# Fitting a minibinder to a tubulin-family surface

The target is a eukaryotic Tubulin/FtsZ 2-layer sandwich domain-containing protein: MSGVTTCLRFPGQLNSDLRKLAVNMVPFPRLHFFMVGFAPLTSRGAHSFRAVTVPELTQQMFDPKNMMAAADFRNGRYLTCSAIFRGKVSMKEVEDQMRNIQNKNSSYFVEWIPNNVQTALCSIPPRGLKMSSTFVGNSTAIQELFKRVGEQFTAMFRRKAFLHWYTGEGMDEMEFTEAESNMNDLVSEYQQYQDAGVDEEEEEYEEENPAEEE

The starting design is a 93-residue minibinder: GHRMRRLREILRGFSKELVAENLAEHPKDAKRLAAKVDLLFDGDEGEQDAATFSIFNAFVYYRAKGDEKASNALQSVLVTFQMFRSEKAEAEQ

Predicted starting complex, target first:
């Protein structure tokens, strides 16, 4: 619950912070959708794990179960991300753990954007916790959520399940198709940047591997 | 302009239907969260922030209970709103 309180400030506070950091979090104008994760999630009713350490916090905040989005980061790559640790935490320990996560998961971070992982500290812990972390990631894996939303949108449109929402507005099928097309275009753009560098690396390997002829 | 207003209405209706269909087993929450969807799309920045919090709290709650139907729907609402904000910001450039 406490990580949720931090999330409440994200729509307004995130906009303010992102304007200050826009180059670092939004490398491409259309790709500004963020996966937000929180650790710990079970602060209220679970005391089975009372001593949350910086390594545990770091591991939990990258865990897909701790993400606002159900997307699996292993199916995409982070373009940028930021971790916000709250409470009395050692800067050195946080830096060591963030480096360790990046080293162990290097394939899930694009290599062609320098300095794409940032860490911030806030000394004020959330209510009921000694420490917490908030993760904000711009990952191409979020396209999985847009795909799901697009499928749900198309299915509801074909059923005309929300026609009653439009009777006063005169909405036509072209406006639905335009919205659907915008969603699909966004998915394609995320996929393009997920494949960037990887496709180039594969082509370079194939061109540099003279044995490919057989 | 007029296209953004219509897009907002489409996405609000879609989001309300996601809540109605997927939280039918939780009628008190479904009613409350449908009202939050209205504030999410039609409210001022403060109301939008508060609605985002309410919907996110419900998402975390249902995910922790293992109700994937409810939690996935609430997540789709939040993603839909983020998409709308993005389109609105791009149109205002």

Binder helix 1 lies across a hydrophobic patch around target Phe153 and Met156. Helix 3 meets the loop carrying target Met68, and helix 4 runs past target Phe146, Val149 and Met183. All structures and binding effects here are a model's presumably reasonable guesses, not measurements. Each variant is compared with the baseline, the best design so far.

## Helix 1 and its neighbours

Problem: Binder Lys16 rests on target Trp165, and binder Ser76 hydrogen-bonds to target Arg148 and Gln152. What follows from p.Lys16Val with p.Ser76Gln?

Solution: Predicted affinity decreases, so the baseline stays. Val16 has no lasting partner, Gln76 lies against target Val149 without the serine's hydrogen bonds, and the binder shifts. Either substitution could be responsible.

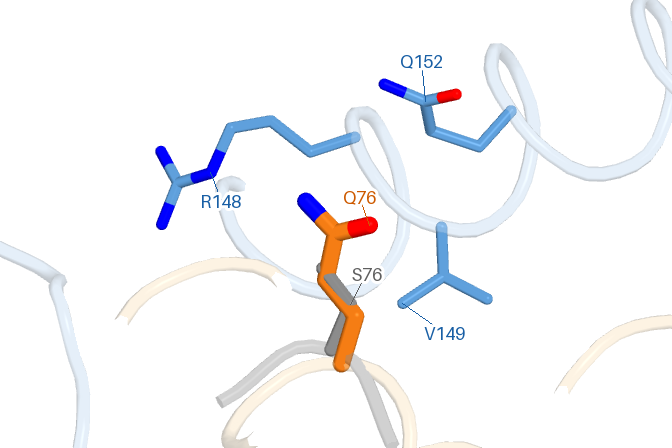
The p.Ser76Gln site, with the old side chain gray, the new one orange, and target Arg148, Val149 and Gln152 blue. In every panel, a dashed line is a polar contact in that particular model; some don't hold up in repeat predictions, and the text doesn't count them.

Problem: Binder Ile10 touches target Phe153, Met171 and Phe176, with a backbone hydrogen bond to Tyr166. Binder Leu78 has no stable target contact. How does p.Ile10Val with p.Leu78Ser fare?

Solution: Predicted binding is about the same, and neither is kept. Valine retains target Phe153 and Met171, which may be enough.

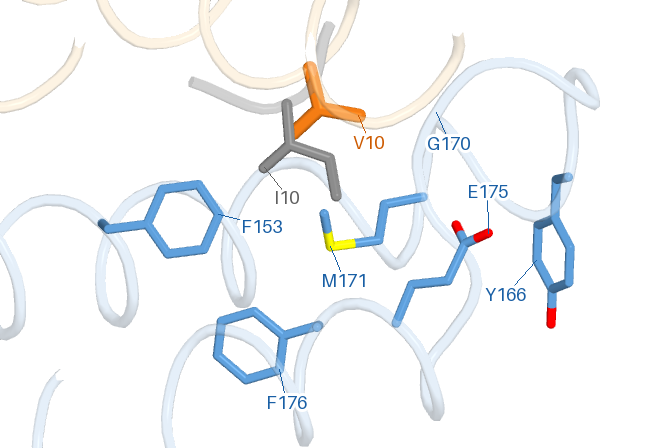
The p.Ile10Val site beside target Phe153, Tyr166, Met171 and Phe176.

Problem: Binder Glu17 contacts target Met156 and Ala161, while binder Phe56, on helix 3, contacts target Phe38 and Met68. What do p.Glu17Gln and p.Phe56Tyr do together?

Solution: This variant is predicted to bind better and becomes the baseline. Gln17 keeps target Met156 and Tyr56 keeps target Met68. These contacts do not explain the gain, and neither substitution can be credited alone.

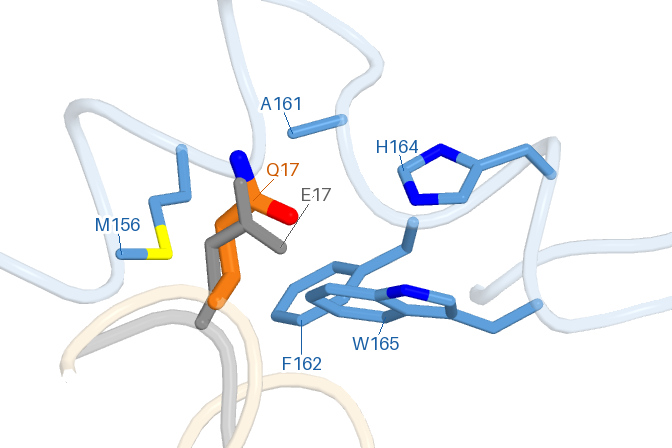
The p.Glu17Gln site with target Met156 and Ala161.

Problem: Binder Phe14 nestles among target Val149, Gln152, Phe153, Met156 and Phe162. What happens when p.Phe14Tyr adds a hydroxyl?

Solution: The predicted effect is negative, so phenylalanine stays. Tyrosine hydrogen-bonds to target Gln152 and the backbone of Val149 and Phe153, but those bonds probably do not repay the cost of burying a polar group.

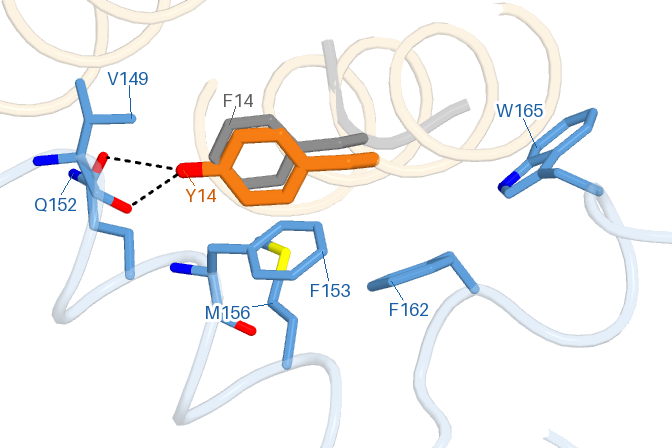
The p.Phe14Tyr site among target Val149, Gln152, Phe153 and Met156.

Problem: Binder Glu9 and Ile10 each touch target Tyr166 and form a backbone hydrogen bond with it; Ile10 also meets target Phe153 and Met171. What about p.Glu9Ser with p.Ile10Leu?

Solution: Predicted affinity holds level, and the baseline stands. Ser9 meets target Glu169, while Leu10 preserves the hydrophobic packing and adds target Phe162.

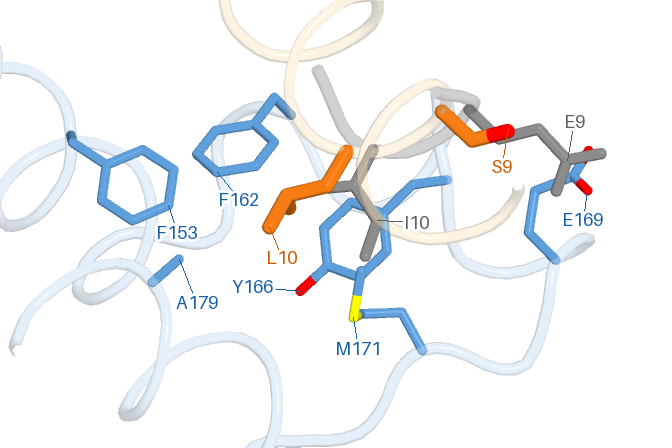
Substitutions p.Glu9Ser and p.Ile10Leu near target Phe153, Phe162, Tyr166 and Glu169.

Problem: With binder Glu9 still against target Tyr166, what does p.Glu9Met do?

Solution: The predicted effect is neutral, so glutamate remains. Methionine leans on the same tyrosine without the hydrogen bond, suggesting that neither that bond nor the charge is essential.

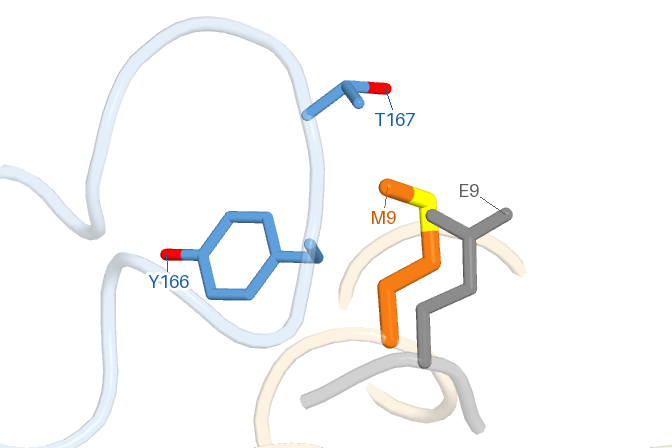
The p.Glu9Met site beside target Tyr166 and Thr167.

## The hydrophobic faces of helices 4 and 1

Problem: Binder Met83, on helix 4, sits against target Phe33, Phe146 and Met183. How does p.Met83Glu compare?

Solution: It is predicted to bind far worse and is dropped. Glutamate only grazes those residues and target Leu186. Its charge is probably costly in such oily surroundings.

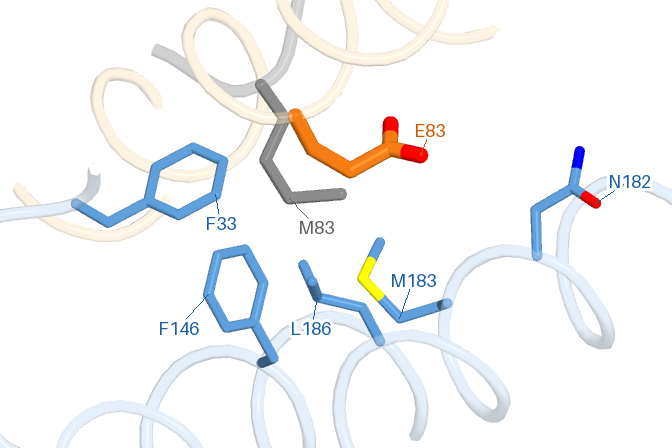
The p.Met83Glu site facing target Phe33, Phe146, Met183 and Leu186.

Problem: On helix 1, binder Ile10 touches target Phe153, Tyr166 and Met171, whereas binder Ser15 has no regular partner. What comes of p.Ile10Leu with p.Ser15Ala?

Solution: Predicted binding hardly changes, and neither is adopted. Leu10 trades target Met171 for Phe162 and Glu175, apparently an even exchange. Ala15 stays out of contact.

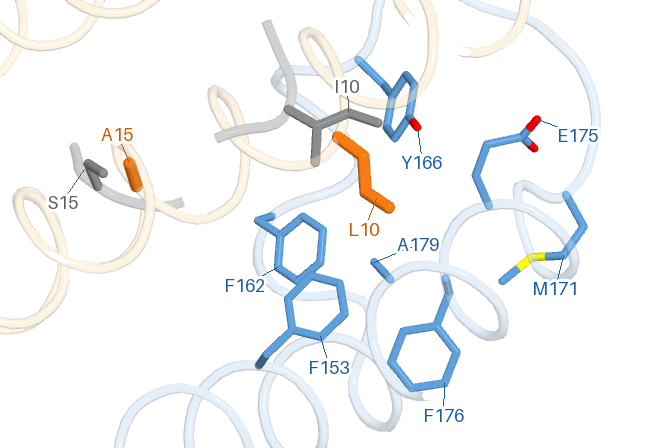
Substitutions p.Ile10Leu and p.Ser15Ala with target Phe153, Phe162, Tyr166 and Glu175.

Problem: Binder Met83 still meets target Phe33, Phe146 and Met183. What is the effect of p.Met83Phe?

Solution: Predicted affinity increases, and Phe83 joins the baseline. The ring contacts target Phe146, Asn182, Met183 and Leu186, and binder Glu87 gains a hydrogen bond to target Asn182. A large nonpolar group likely fills this pocket more fully, which also fits the glutamate result.

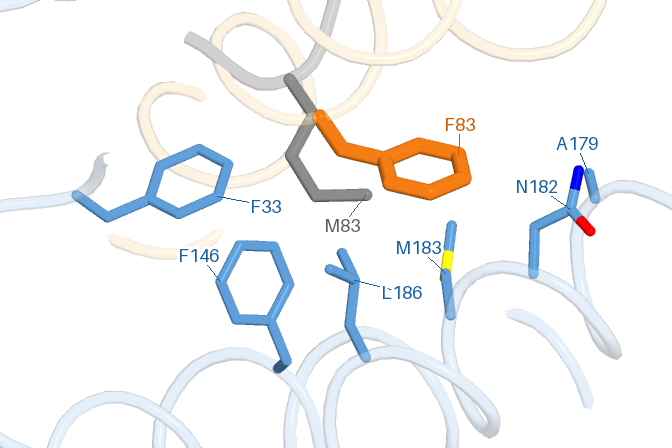
The p.Met83Phe site among target Phe146, Asn182, Met183 and Leu186.

## The target's amino terminus and Met68 loop

Problem: Binder Arg85, on helix 4, lies against target Thr6. What does p.Arg85Met change?

Solution: Predicted affinity is much the same, so arginine stays. Methionine merely brushes target Arg9, suggesting a peripheral position.

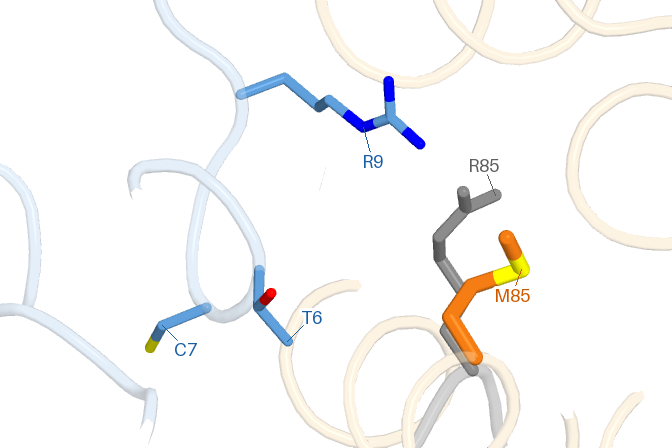
The p.Arg85Met site near target Thr6, Cys7 and Arg9.

Problem: Binder Tyr56 rests on target Met68. How does p.Tyr56Arg fare?

Solution: The predicted effect is positive, and Arg56 is carried forward. It still touches target Met68, as binder Val60 now does. Binder Phe59 gains target Ala69, and binder Gln75 bonds to the backbone of target Ala70. Closer seating on this loop may outweigh the losses, which include two hydrogen bonds to target Arg148.

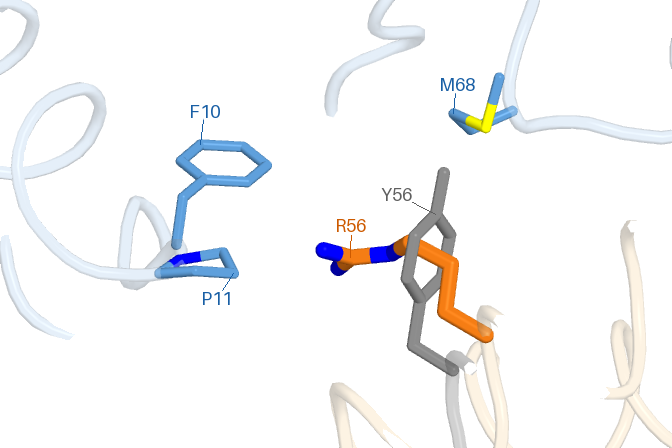
The p.Tyr56Arg site with target Phe10, Pro11 and Met68.

Problem: Binder Ala89, late in helix 4, touches target Gly3. What follows from p.Ala89Ile?

Solution: The variant is predicted to bind about equally well and is set aside. Isoleucine holds no consistent contact, so the glycine contact probably contributes little.

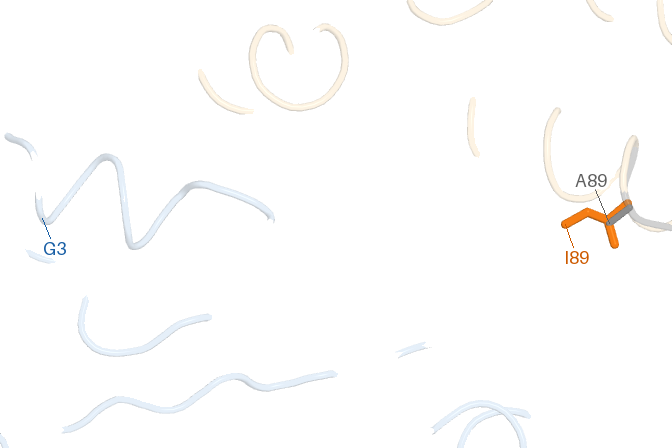
The p.Ala89Ile site near target Gly3.

Problem: Binder Arg85 now sits near target Arg9, another positive charge. What does p.Arg85Gln do?

Solution: The predicted effect is negligible, leaving the baseline in place. Glutamine removes the charge and touches target Cys7. Perhaps water already screens the repulsion.

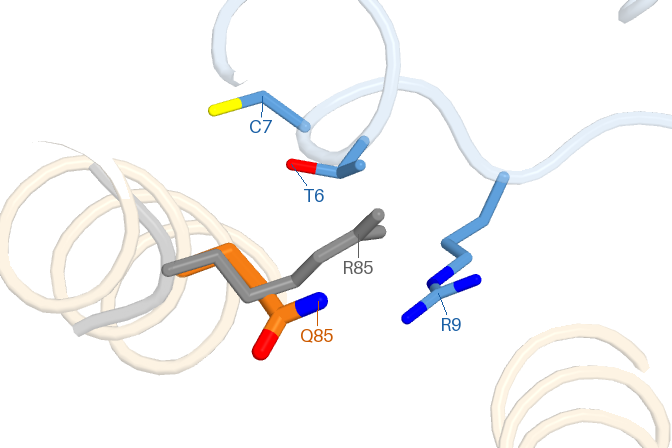
The p.Arg85Gln site beside target Cys7 and Arg9.

## Along helices 1 and 3

Problem: Binder Leu18, on helix 1, leans on target Gln152. What happens with p.Leu18Lys?

Solution: Predicted affinity decreases, so leucine is retained. Lysine reaches the same glutamine, but binder Asn72 and Gln75 lose their packing against target Arg148 and Ala70, respectively. The charge may unsettle the fit, though the contacts give no clear cause.

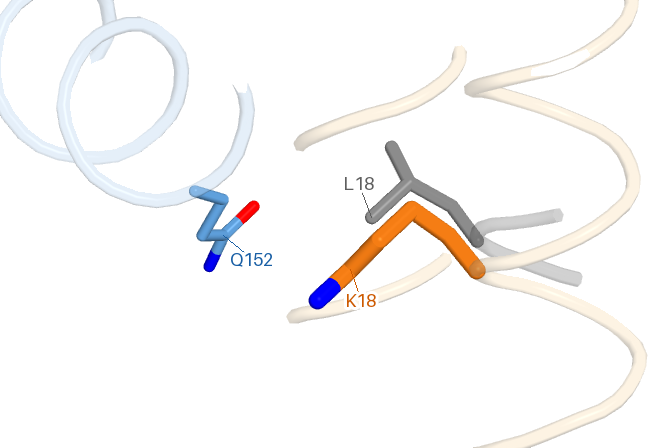
The p.Leu18Lys site against target Gln152.

Problem: On helix 3, binder Asp49 skims target Arg9, and binder Arg63 hydrogen-bonds to the backbone of target Lys65 and Met67. What about p.Asp49Leu with p.Arg63Glu?

Solution: The predicted effect is strongly negative, and both are discarded. Neither new residue holds onto the target, the binder moves, and its Phe59 leaves target Met68 and Ala69. Glutamate's side chain cannot donate hydrogen bonds to backbone carbonyls, a plausible cause, although this variant does not separate the two substitutions.

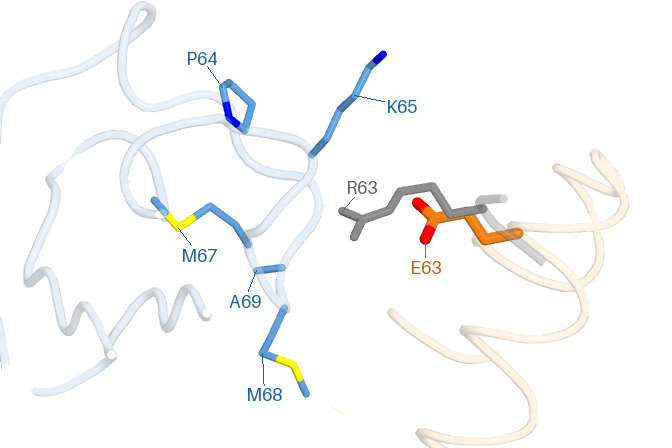
The p.Arg63Glu site beside target Lys65, Met67 and Met68.

Problem: Binder Ile10 now contacts target Phe153, Tyr166, Met171, Glu175 and Phe176. What does p.Ile10Leu do alone?

Solution: Predicted affinity is essentially unchanged, and isoleucine stays. Leucine keeps target Phe153, Glu175 and Phe176. This patch seems to accept several aliphatic shapes.

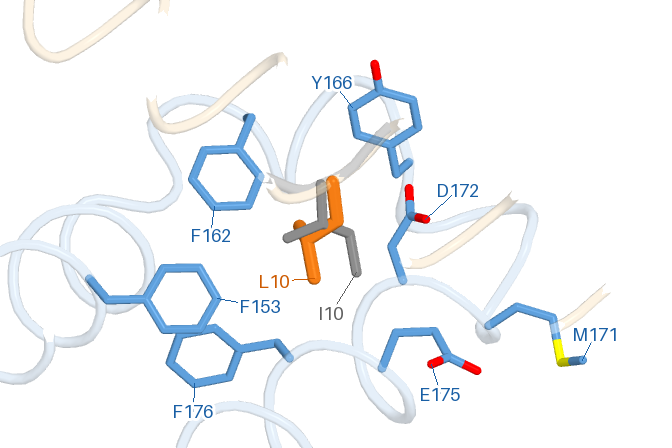
The p.Ile10Leu site among target Phe153, Tyr166, Glu175 and Phe176.

## The whole interface

The best design carries p.Glu17Gln, p.Phe56Arg and p.Met83Phe, and is predicted to bind far better than the start: GHRMRRLREILRGFSKQLVAENLAEHPKDAKRLAAKVDLLFDGDEGEQDAATFSIRNAFVYYRAKGDEKASNALQSVLVTFQFFRSEKAEAEQ

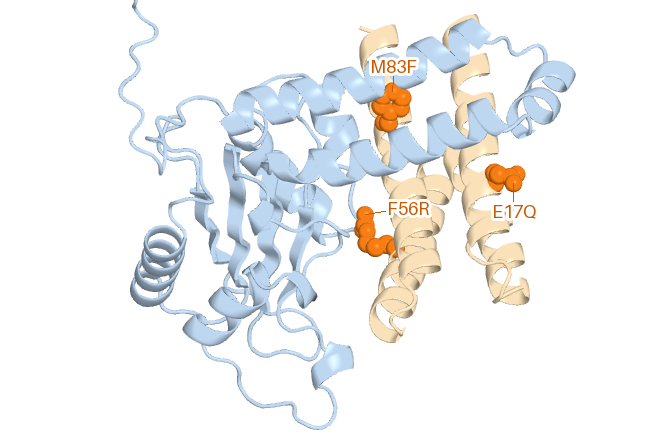
The final complex, with the target pale blue, the binder pale orange and side chains that differ from the start as orange spheres.

The predictions favor phenylalanine at binder positions 14 and 83, the first against target Phe153 and Met156, the second against target Phe146 and Met183. They favor leucine over lysine at binder position 18, while isoleucine, leucine and valine all appear to serve at 10. Binder Gln17 is supported only as half of a pair.

At the target's Met68 loop, the favored arrangement has binder Arg56, Phe59 and Val60 providing packing, and binder Arg63 donating hydrogen bonds to the backbone. Binder positions 9, 85 and 89 tolerate the substitutions tried, with no predicted gain.

Above all, the predictions argue against a negative charge at binder position 83, and also against a hydroxyl on the ring at 14. With less certainty, since the evidence comes from paired substitutions, they discourage an acid at 63 or a longer side chain in place of binder Ser76.